The target is the bacteriophage T5 Orf172 DNA-binding domain-containing protein.

Target sequence: MSNVALDDARRKAREIGSHQCLYCITFSHGLMKIGRASNAERRLNQLLNHGLMDDLVVDAIFIQVPEGRDLAKAESDALRAVSSAAEKRGKEVFSCIEIEDVKEALLRAASNSPDKKLTPTDQDFHEIASSSGMYRSLLCCAYEECLRLGMQGRAEEIKYILENGTDEQINYFMLKLDVA

Starting binder: METLEEKEEEAKKLIDEFKESIKNSDDMTEEAQELFRKLFDVEREIYKEEGDISDEEFLQKFLQQMLMIIWEVKN

Predicted starting complex, target first:
Amino acid sequence: MSNVALDDARRKAREIGSHQCLYCITFSHGLMKIGRASNAERRLNQLLNHGLMDDLVVDAIFIQVPEGRDLAKAESDALRAVSSAAEKRGKEVFSCIEIEDVKEALLRAASNSPDKKLTPTDQDFHEIASSSGMYRSLLCCAYEECLRLGMQGRAEEIKYILENGTDEQINYFMLKLDVA
Amino acid sequence: METLEEKEEEAKKLIDEFKESIKNSDDMTEEAQELFRKLFDVEREIYKEEGDISDEEFLQKFLQQMLMIIWEVKN
């Protein structure tokens, strides 16, 4: 038995493909999850907790953000706009707002998104990297949290970089964490 | 037990304290590292109340947030 709304959501996600996007998933209790994705179908699968929440989906919206635009800033702007008009139930979860108002907020955020060059660039992070201890300390903290949470693969990756990475390799690793 | 709003306010306060702790330093001080750990826990609780974020996804979002905070302070 299939959920028609979920089938539609998956079709919409496949139509976006690998284009970066903003999304809103609406669940049967009126809760709306808003976020960003670099791959809509993968993100939808993650949000549904590997199928456990499939039956709860009642609607989905995906709004493409033009390539080269700052997806993280667009998400932040969208969340801020929805927060001003909705009941906030979590950092990215809302209720008591019409789906068309959410869609307009996503469209506006996507349309008004700045070029990535208006946010930290690789050069800006290289200036921070002159303080290589800052990045190493940040990674040490992240390593400790990964161990505490049982994230073995991520912990091993961080440990390897900390033990074997030059300052340049550590800076490169930190810059590439910005994959959504 | 804190409400979501109380957690959000705590996170904002911790972010402000973190910014101050790194303002004049080339490295994360011991204080900044402790603030990182506290902020990690508070932000994780906030994200988990949304019901469906993995720890790997949370870590990525959190580190991105911390990098943006550091960039803002240093520029």
């Amino acid at each position: 038995m299939s959920n028609v709304a979920l089938d539609d959501a998956r079709r919409k996600a496949r139509e976006i493909g690998s284009h970066q996007c903003l999304y809103c998933i609406t669940f049967s209790h009126g809760l709306m999850k808003i976020g960003r994705a670099s791959n809509a179908e993968r993100r939808l699968n993650q949000l549904l907790n590997h199928g456990l929440m499939d039956d709860l989906v009642v609607d989905a919206i995906f709004i493409q953000v033009p390539e080269g635009r700052d997806l993280a800033k667009a998400e932040s702007d969208a969340l801020r706009a929805v927060s001003s008009a909705a009941e906030k139930r979590g950092k990215e979860v809302f209720s008591c707002i019409e789906i068309e108002d959410v869609k307009e907020a996503l469209l506006r955020a996507a349309s008004n998104s700045p070029d990535k060059k208006l946010t930290p660039t690789d050069q800006d992070f290289h200036e921070i990297a002159s303080s290589s201890g800052m990045y190493r300390s940040l990674l040490c903290c992240a390593y400790e949290e990964c161990l505490r949470l049982g994230m073995q693969g991520r912990a091993e990756e961080i440990k390897y970089i900390l033990e074997n990475g030059t300052d340049e390799q550590i800076n490169y690793f930190m810059l590439k964490l910005d994959v959504a | 037990m804190e409400t979501l709003e109380e957690k959000e306010e705590e996170a904002k306060k911790l972010i402000d304290e973190f910014k101050e702790s790194i303002k004049n330093s080339d490295d994360m001080t011991e204080e900044a590292q402790e603030l990182f750990r506290k902020l990690f826990d508070v932000e994780r609780e906030i994200y988990k109340e949304e019901g469906d974020i993995s720890d790997e996804e949370f870590l990525q979002k959190f580190l991105q947030q911390m990098l943006m905070i550091i960039w803002e302070v240093k520029n």

All structures and changes in binding described here are computed predictions, not measurements.

## Variant 1: E50Q

Problem: Is E50Q predicted to improve or worsen binding relative to the reference, the best design so far?

Solution: Neither; it looks neutral, so the starting binder remains the reference. In the binder's second helix, Glu50 forms a salt bridge with target Lys33 but sits near the like-charged target Glu92. Uncharged Gln50 keeps no lasting contact, and the binder repositions. Lost attraction and relieved repulsion may cancel.

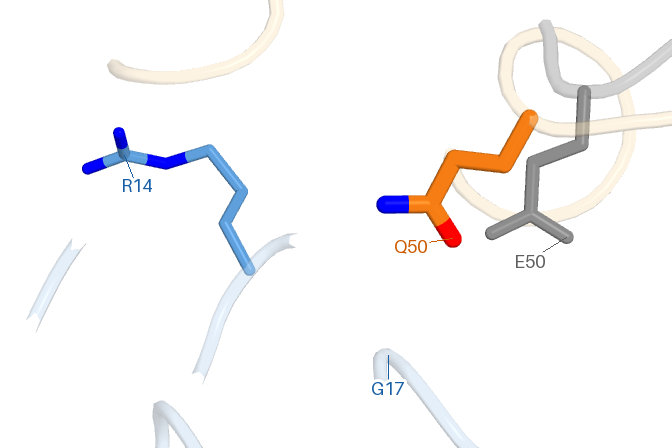
E50Q, with the old binder overlaid on the new pose, shows the old side chain in gray, the new in orange, and target Arg14 and Gly17 in blue. Throughout, dashed lines are the polar contacts of just the one model drawn; some don't hold up in repeat predictions, and the text doesn't count them.

## Variant 2: I22H, E43M, I46Q

Problem: Should a variant with I22H, E43M and I46Q bind better or worse than the reference?

Solution: Worse; predicted binding drops. In the first helix, Ile22 rests against target Met134, which the more polar histidine only grazes. In the second, Glu43 loses its salt bridge to target Lys91, and Ile46 its packing there. The binder also moves, and no single edit can be blamed.

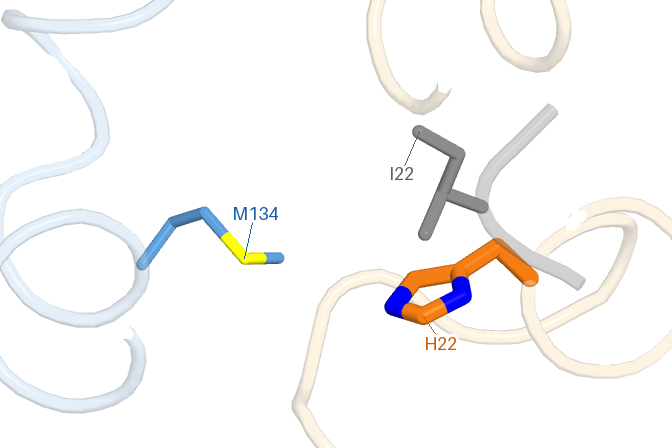
I22H is shown beside target Met134.

## Variant 3: E8K, M28L, I70V

Problem: What would you expect E8K, M28L and I70V to do to binding?

Solution: Probably nothing; the prediction is about level. Lys8, in the first helix, gives up the salt bridge to target Lys88. The loop residue Leu28 keeps methionine's contacts with target Met134, Ser137 and Leu138, while the shorter Val70, in the third helix, holds Met134 but loses Leu138. These losses seem tolerable in the adjusted pose. The reference stays.

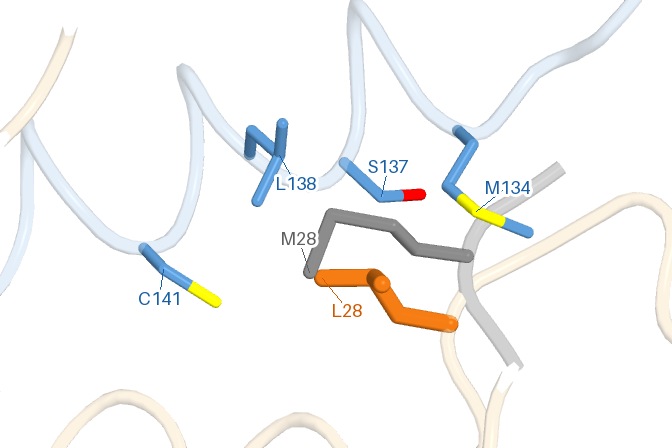
M28L is shown with target Met134, Ser137, Leu138 and Cys141.

## Variant 4: Q64Y, L67M

Problem: Do Q64Y and L67M, both in the third helix, improve or worsen predicted binding?

Solution: They improve it, and this becomes the reference. Tyr64 trades glutamine's hydrogen bond to target Asp178 for glancing contact with Arg36 and Leu177. Met67 loses leucine's contacts with target Phe125 and Leu138, keeps Tyr135 and Met174, and adds a backbone hydrogen bond with Tyr135. Binder Ile70 now reaches Tyr135 too. Flexible methionine may let the helix settle better, though neither edit is tested alone.

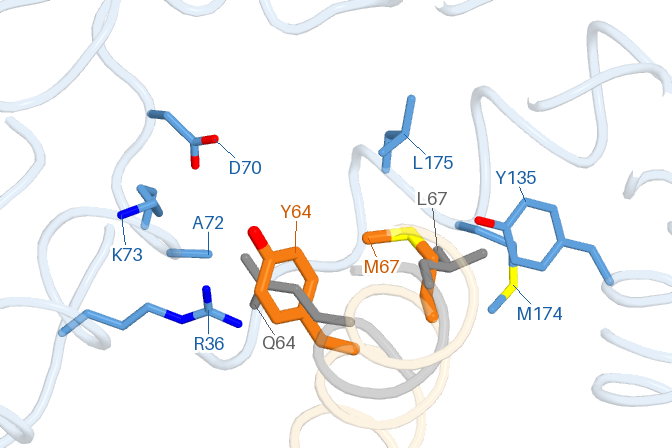
L67M and Q64Y are shown with target residues including Arg36, Tyr135 and Met174.

## Variant 5: S25G

Problem: Is the S25G variant expected to bind better or worse?

Solution: Neither; its prediction is about the same, so the reference stands. Serine and glycine at this loop position both just brush target Met134, leaving little to gain or lose.

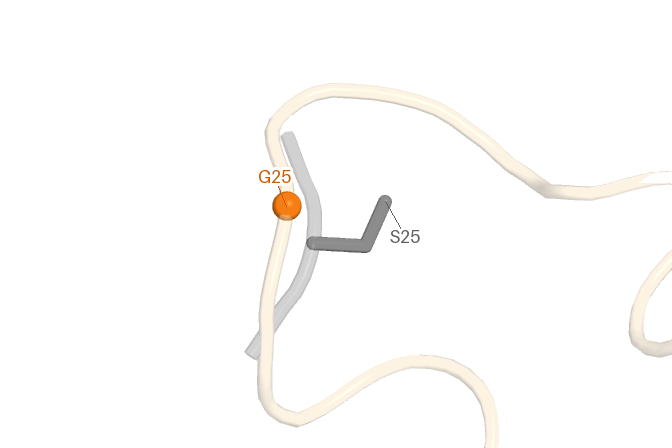
S25G is shown with the old binder overlaid on the new pose and no target residue near enough to draw.

## Variant 6: D52E, E56L, M66I

Problem: What might D52E, E56L and M66I do to binding strength?

Solution: Weaken it greatly, the prediction says. Loop position 52 makes no lasting contact either way. In the third helix, Ile66 keeps methionine's contact with target Leu138, but Leu56 loses glutamate's salt bridge to target Arg154 and its contact with Met151. Binder Glu50 also parts from target Lys33. The lost charge pairs are plausible causes.

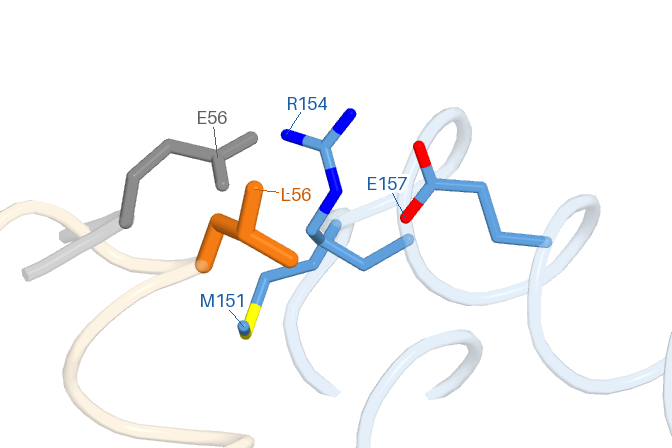
E56L is shown with target Met151, Arg154 and Glu157.

## Variant 7: D26K

Problem: Does D26K improve or worsen modelled binding?

Solution: Neither, and the reference is unchanged. This loop residue only skims target Gly133 and Met134, before and after. With no charged partner, reversing its charge seems to matter little.

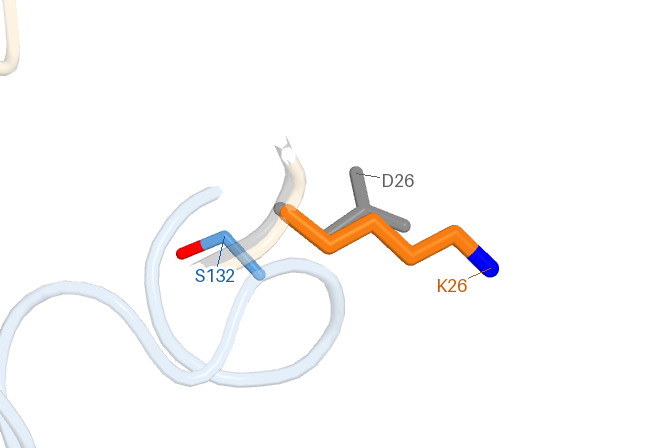
D26K is shown near target Ser132, with the old binder overlaid on the new pose.

## Variant 8: Q33E, R37L

Problem: Should the variant with Q33E and R37L bind better or worse?

Solution: Worse; computed binding falls. In the second helix, Glu33 keeps glutamine's contact with target Cys141, while Leu37 exchanges arginine's salt bridge to target Glu144 for packing against Glu145. Together they make the binder more negative beside two target glutamates, which is probably unfavorable.

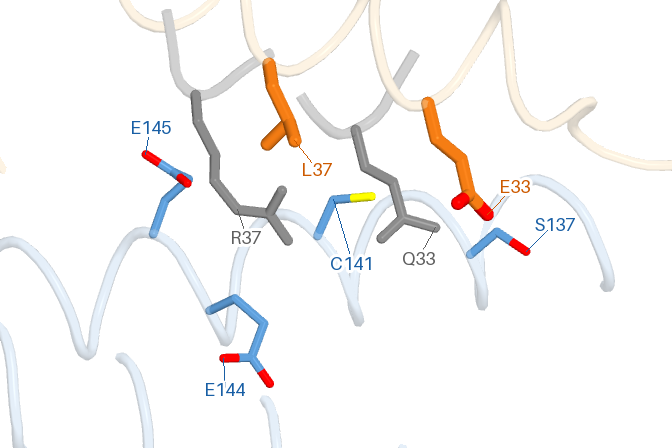
R37L and Q33E are shown with target Ser137, Cys141, Glu144 and Glu145.

## Variant 9: M28L, D41T

Problem: What would you expect from M28L with D41T?

Solution: Probably weaker binding. Leu28 again preserves methionine's contacts. In the second helix, Asp41 pairs with target Arg148 despite lying near Glu145, and threonine forfeits that salt bridge. Since M28L was part of a neutral variant, D41T is the likelier cause.

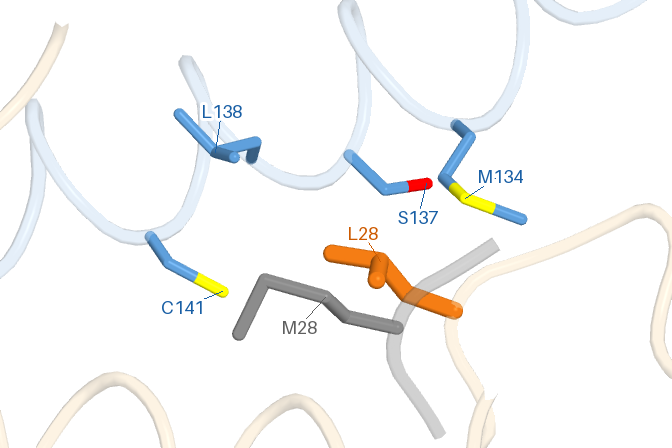
M28L is shown against target Met134, Ser137, Leu138 and Cys141.

## Variant 10: F40R, Y64R

Problem: Are F40R and Y64R predicted to improve or worsen binding?

Solution: They worsen it. Phe40, in the second helix, lies against target Glu145 and Leu149. Arg40 pairs with Glu145 but loses Leu149 and approaches target Arg148, whose salt bridge with binder Asp41 disappears. Arg64, replacing a lightly engaged tyrosine, pairs with target Asp178 but sits near Arg36. Each new salt bridge brings a repulsion that may offset it.

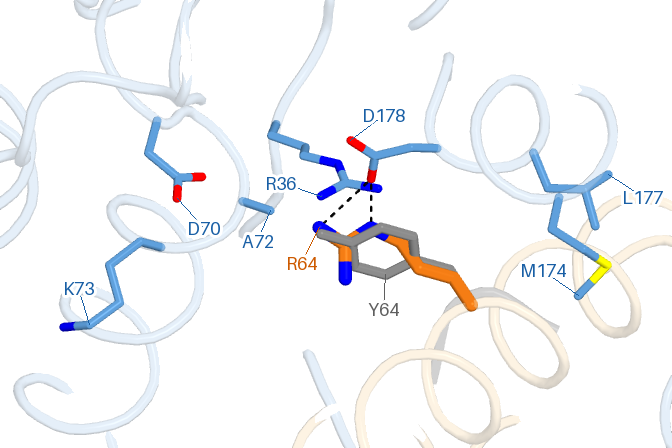
Y64R is shown with target residues including Arg36, Leu177 and Asp178.

## Variant 11: Q65W, M67V

Problem: Is a variant carrying Q65W and M67V expected to bind better or worse?

Solution: Worse, by the prediction. In the third helix, Gln65 grazes target Lys91, and tryptophan finds no stable partner. Val67 still touches target Tyr135 and Met174 but lacks the backbone hydrogen bond. Short, branched valine may fit this site less well than methionine, though Trp65 could contribute.

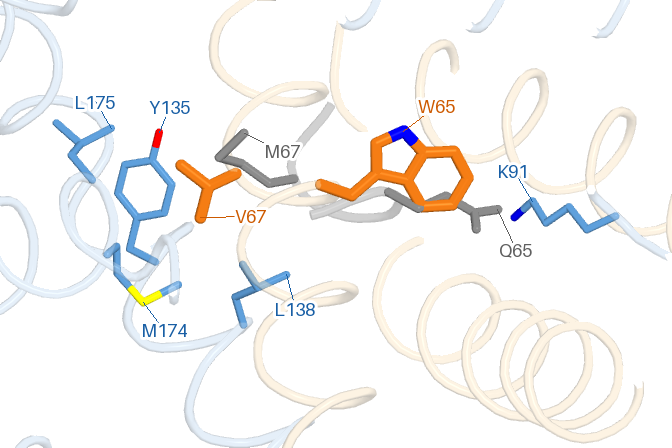
M67V and Q65W are shown with target residues including Lys91, Tyr135 and Met174.

## Variant 12: E56L

Problem: What should E56L alone do to binding?

Solution: Probably weaken it. Leucine still touches target Arg154 but cannot pair with its charge, and it loses Met151. Although contacts elsewhere also change, this suggests that position 56 needs an acid. The predicted loss is smaller than in variant 6, so the other edits there probably added to it.

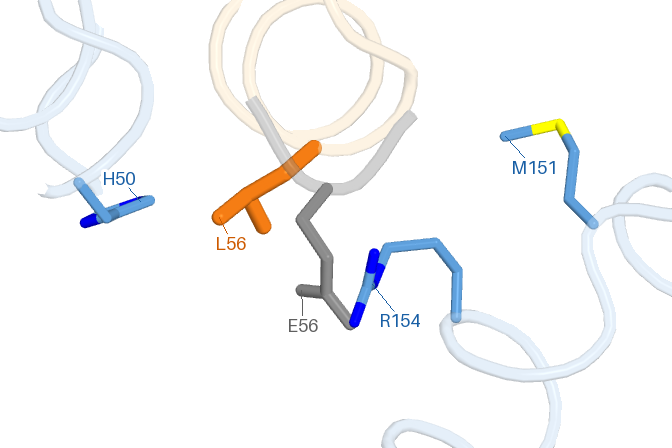
E56L is shown with target His50, Met151 and Arg154.

## Variant 13: E57K, L59K

Problem: Do E57K and L59K improve or worsen predicted binding?

Solution: They worsen it sharply. In the reference's third helix, Glu57 pairs with target Arg43, and Leu59 nestles against target Cys146, Met151 and Arg154. The variant cannot be placed reliably, so its contacts are unknown. Lysines would plausibly repel both arginines and put a charge where hydrophobic packing was.

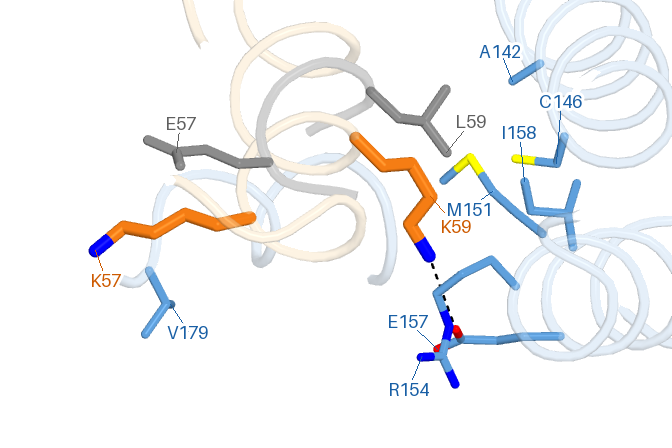
L59K and E57K are shown with target residues including Cys146, Met151 and Arg154.

## Variant 14: I22L, E43F, E50A

Problem: Should the variant with I22L, E43F and E50A bind better or worse?

Solution: Much worse; predicted binding drops steeply. Leu22 keeps isoleucine's contact with target Met134. Phe43 loses the salt bridge to target Lys91, and Ala50 abandons Lys33 and the target stretch from Gly90 to Val93. Removing both acids may be costly, although losing Glu50 alone was tolerated in variant 1.

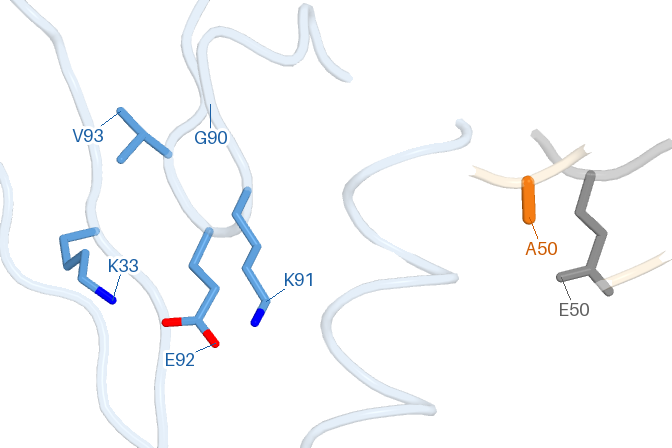
E50A is shown with target Lys33 and Gly90 through Val93.

## Variant 15: M68V

Problem: What would you expect M68V to do to binding?

Solution: Probably strengthen it, and this becomes the reference. Met68, in the third helix, has no lasting contact in the previous reference, whereas Val68 sits against target Pro120 and Phe125. The binder moves, bringing its Tyr64 onto Phe125 as well, while its Glu8 and Glu43 lose their salt bridges. Compact valine seems to allow a closer fit to this hydrophobic patch.

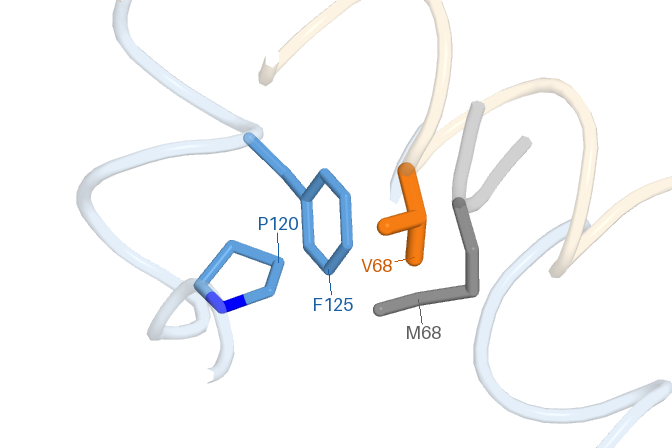
M68V is shown with target Pro120 and Phe125.

## Variant 16: D27E, E56D, Q60K

Problem: Do D27E, E56D and Q60K improve or worsen computed binding?

Solution: They improve it, giving a new reference. In the loop, Glu27 loses aspartate's hydrogen bond to target Gly133, while binder Asp26 gains a backbone hydrogen bond with target Met134. Asp56 leaves target Met151 but retains the Arg154 salt bridge. In the third helix, Lys60 gives up glutamine's hydrogen bond to target Leu177 and lies along Lys176 and Leu177. These contacts do not clearly explain the gain.

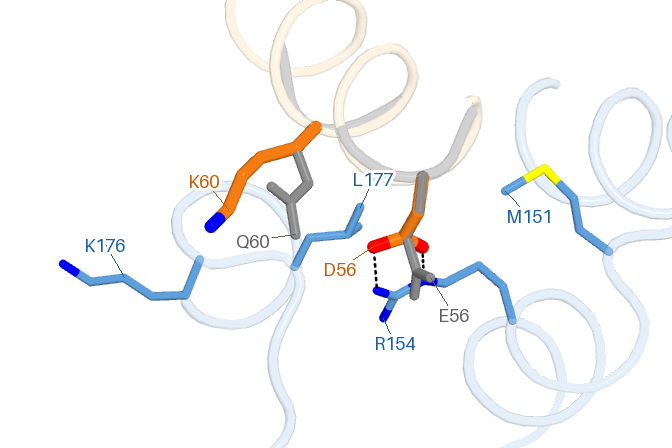
Q60K and E56D are shown with target Met151, Arg154, Lys176 and Leu177, with the old binder overlaid on the new pose.

## Variant 17: M28L, D55N, K74R

Problem: Is the variant with M28L, D55N and K74R expected to bind better or worse?

Solution: Neither; the prediction is about the same, and the reference stays. Leu28 swaps target Met134 for Leu138 and adds a backbone hydrogen bond with Ser137. In the third helix, Asn55 touches target Met151 as aspartate did, and Arg74 meets target Ile128 more fully than lysine. These conservative edits seem to offer no net advantage.

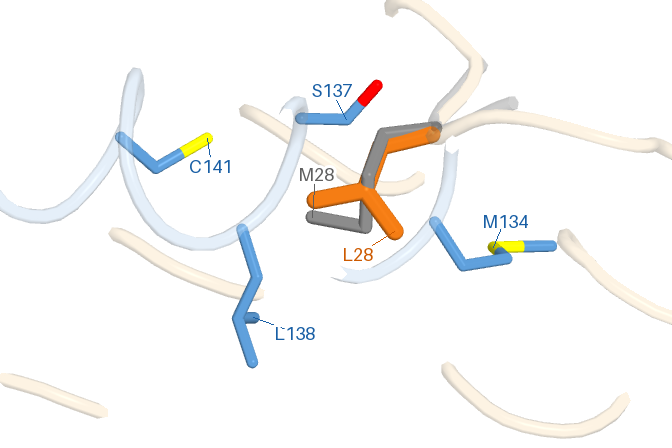
M28L is shown among target Met134, Ser137, Leu138 and Cys141.

## What the target wants

The best design is variant 16, which carries D27E, E56D, Q60K, Q64Y, L67M and M68V and is predicted to bind far better than the starting binder.

Final binder: METLEEKEEEAKKLIDEFKESIKNSDEMTEEAQELFRKLFDVEREIYKEEGDISDDEFLKKFLYQMMVIIWEVKN

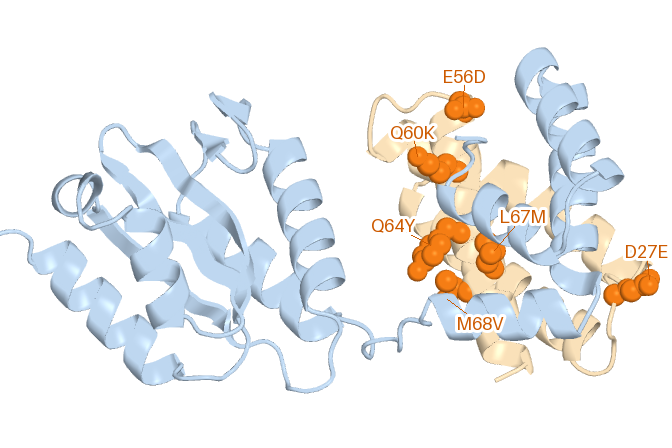
The final complex shows the target in pale blue, the binder in pale orange, and side chains that differ from the start as orange spheres.

The predictions favor a largely hydrophobic face on the binder's third helix. Tyr64, flexible Met67, compact Val68, Ile70 and Trp71 cover the target surface around Pro120, Phe125, Ile128, Tyr135 and Met174. Binder Leu59, Leu63, Phe36 and Phe40 extend the packing across target Leu177, Leu138, Ala142 and Leu149, while binder Ile22 and Met28 hold target Met134.

At the edge, they favor an acid at binder position 56 for target Arg154, and probably another at 41 for Arg148. Binder positions 25 and 26 tolerate the edits tried, and leucine appears acceptable at 28. They argue against removing those edge acids, stripping both Glu43 and Glu50, adding negative charge near target Glu144 and Glu145, or placing positive charges near target arginines, particularly in place of Phe40 or Leu59. Most of these cautions rest on combined edits, so they apply more firmly to the combinations than to any one residue.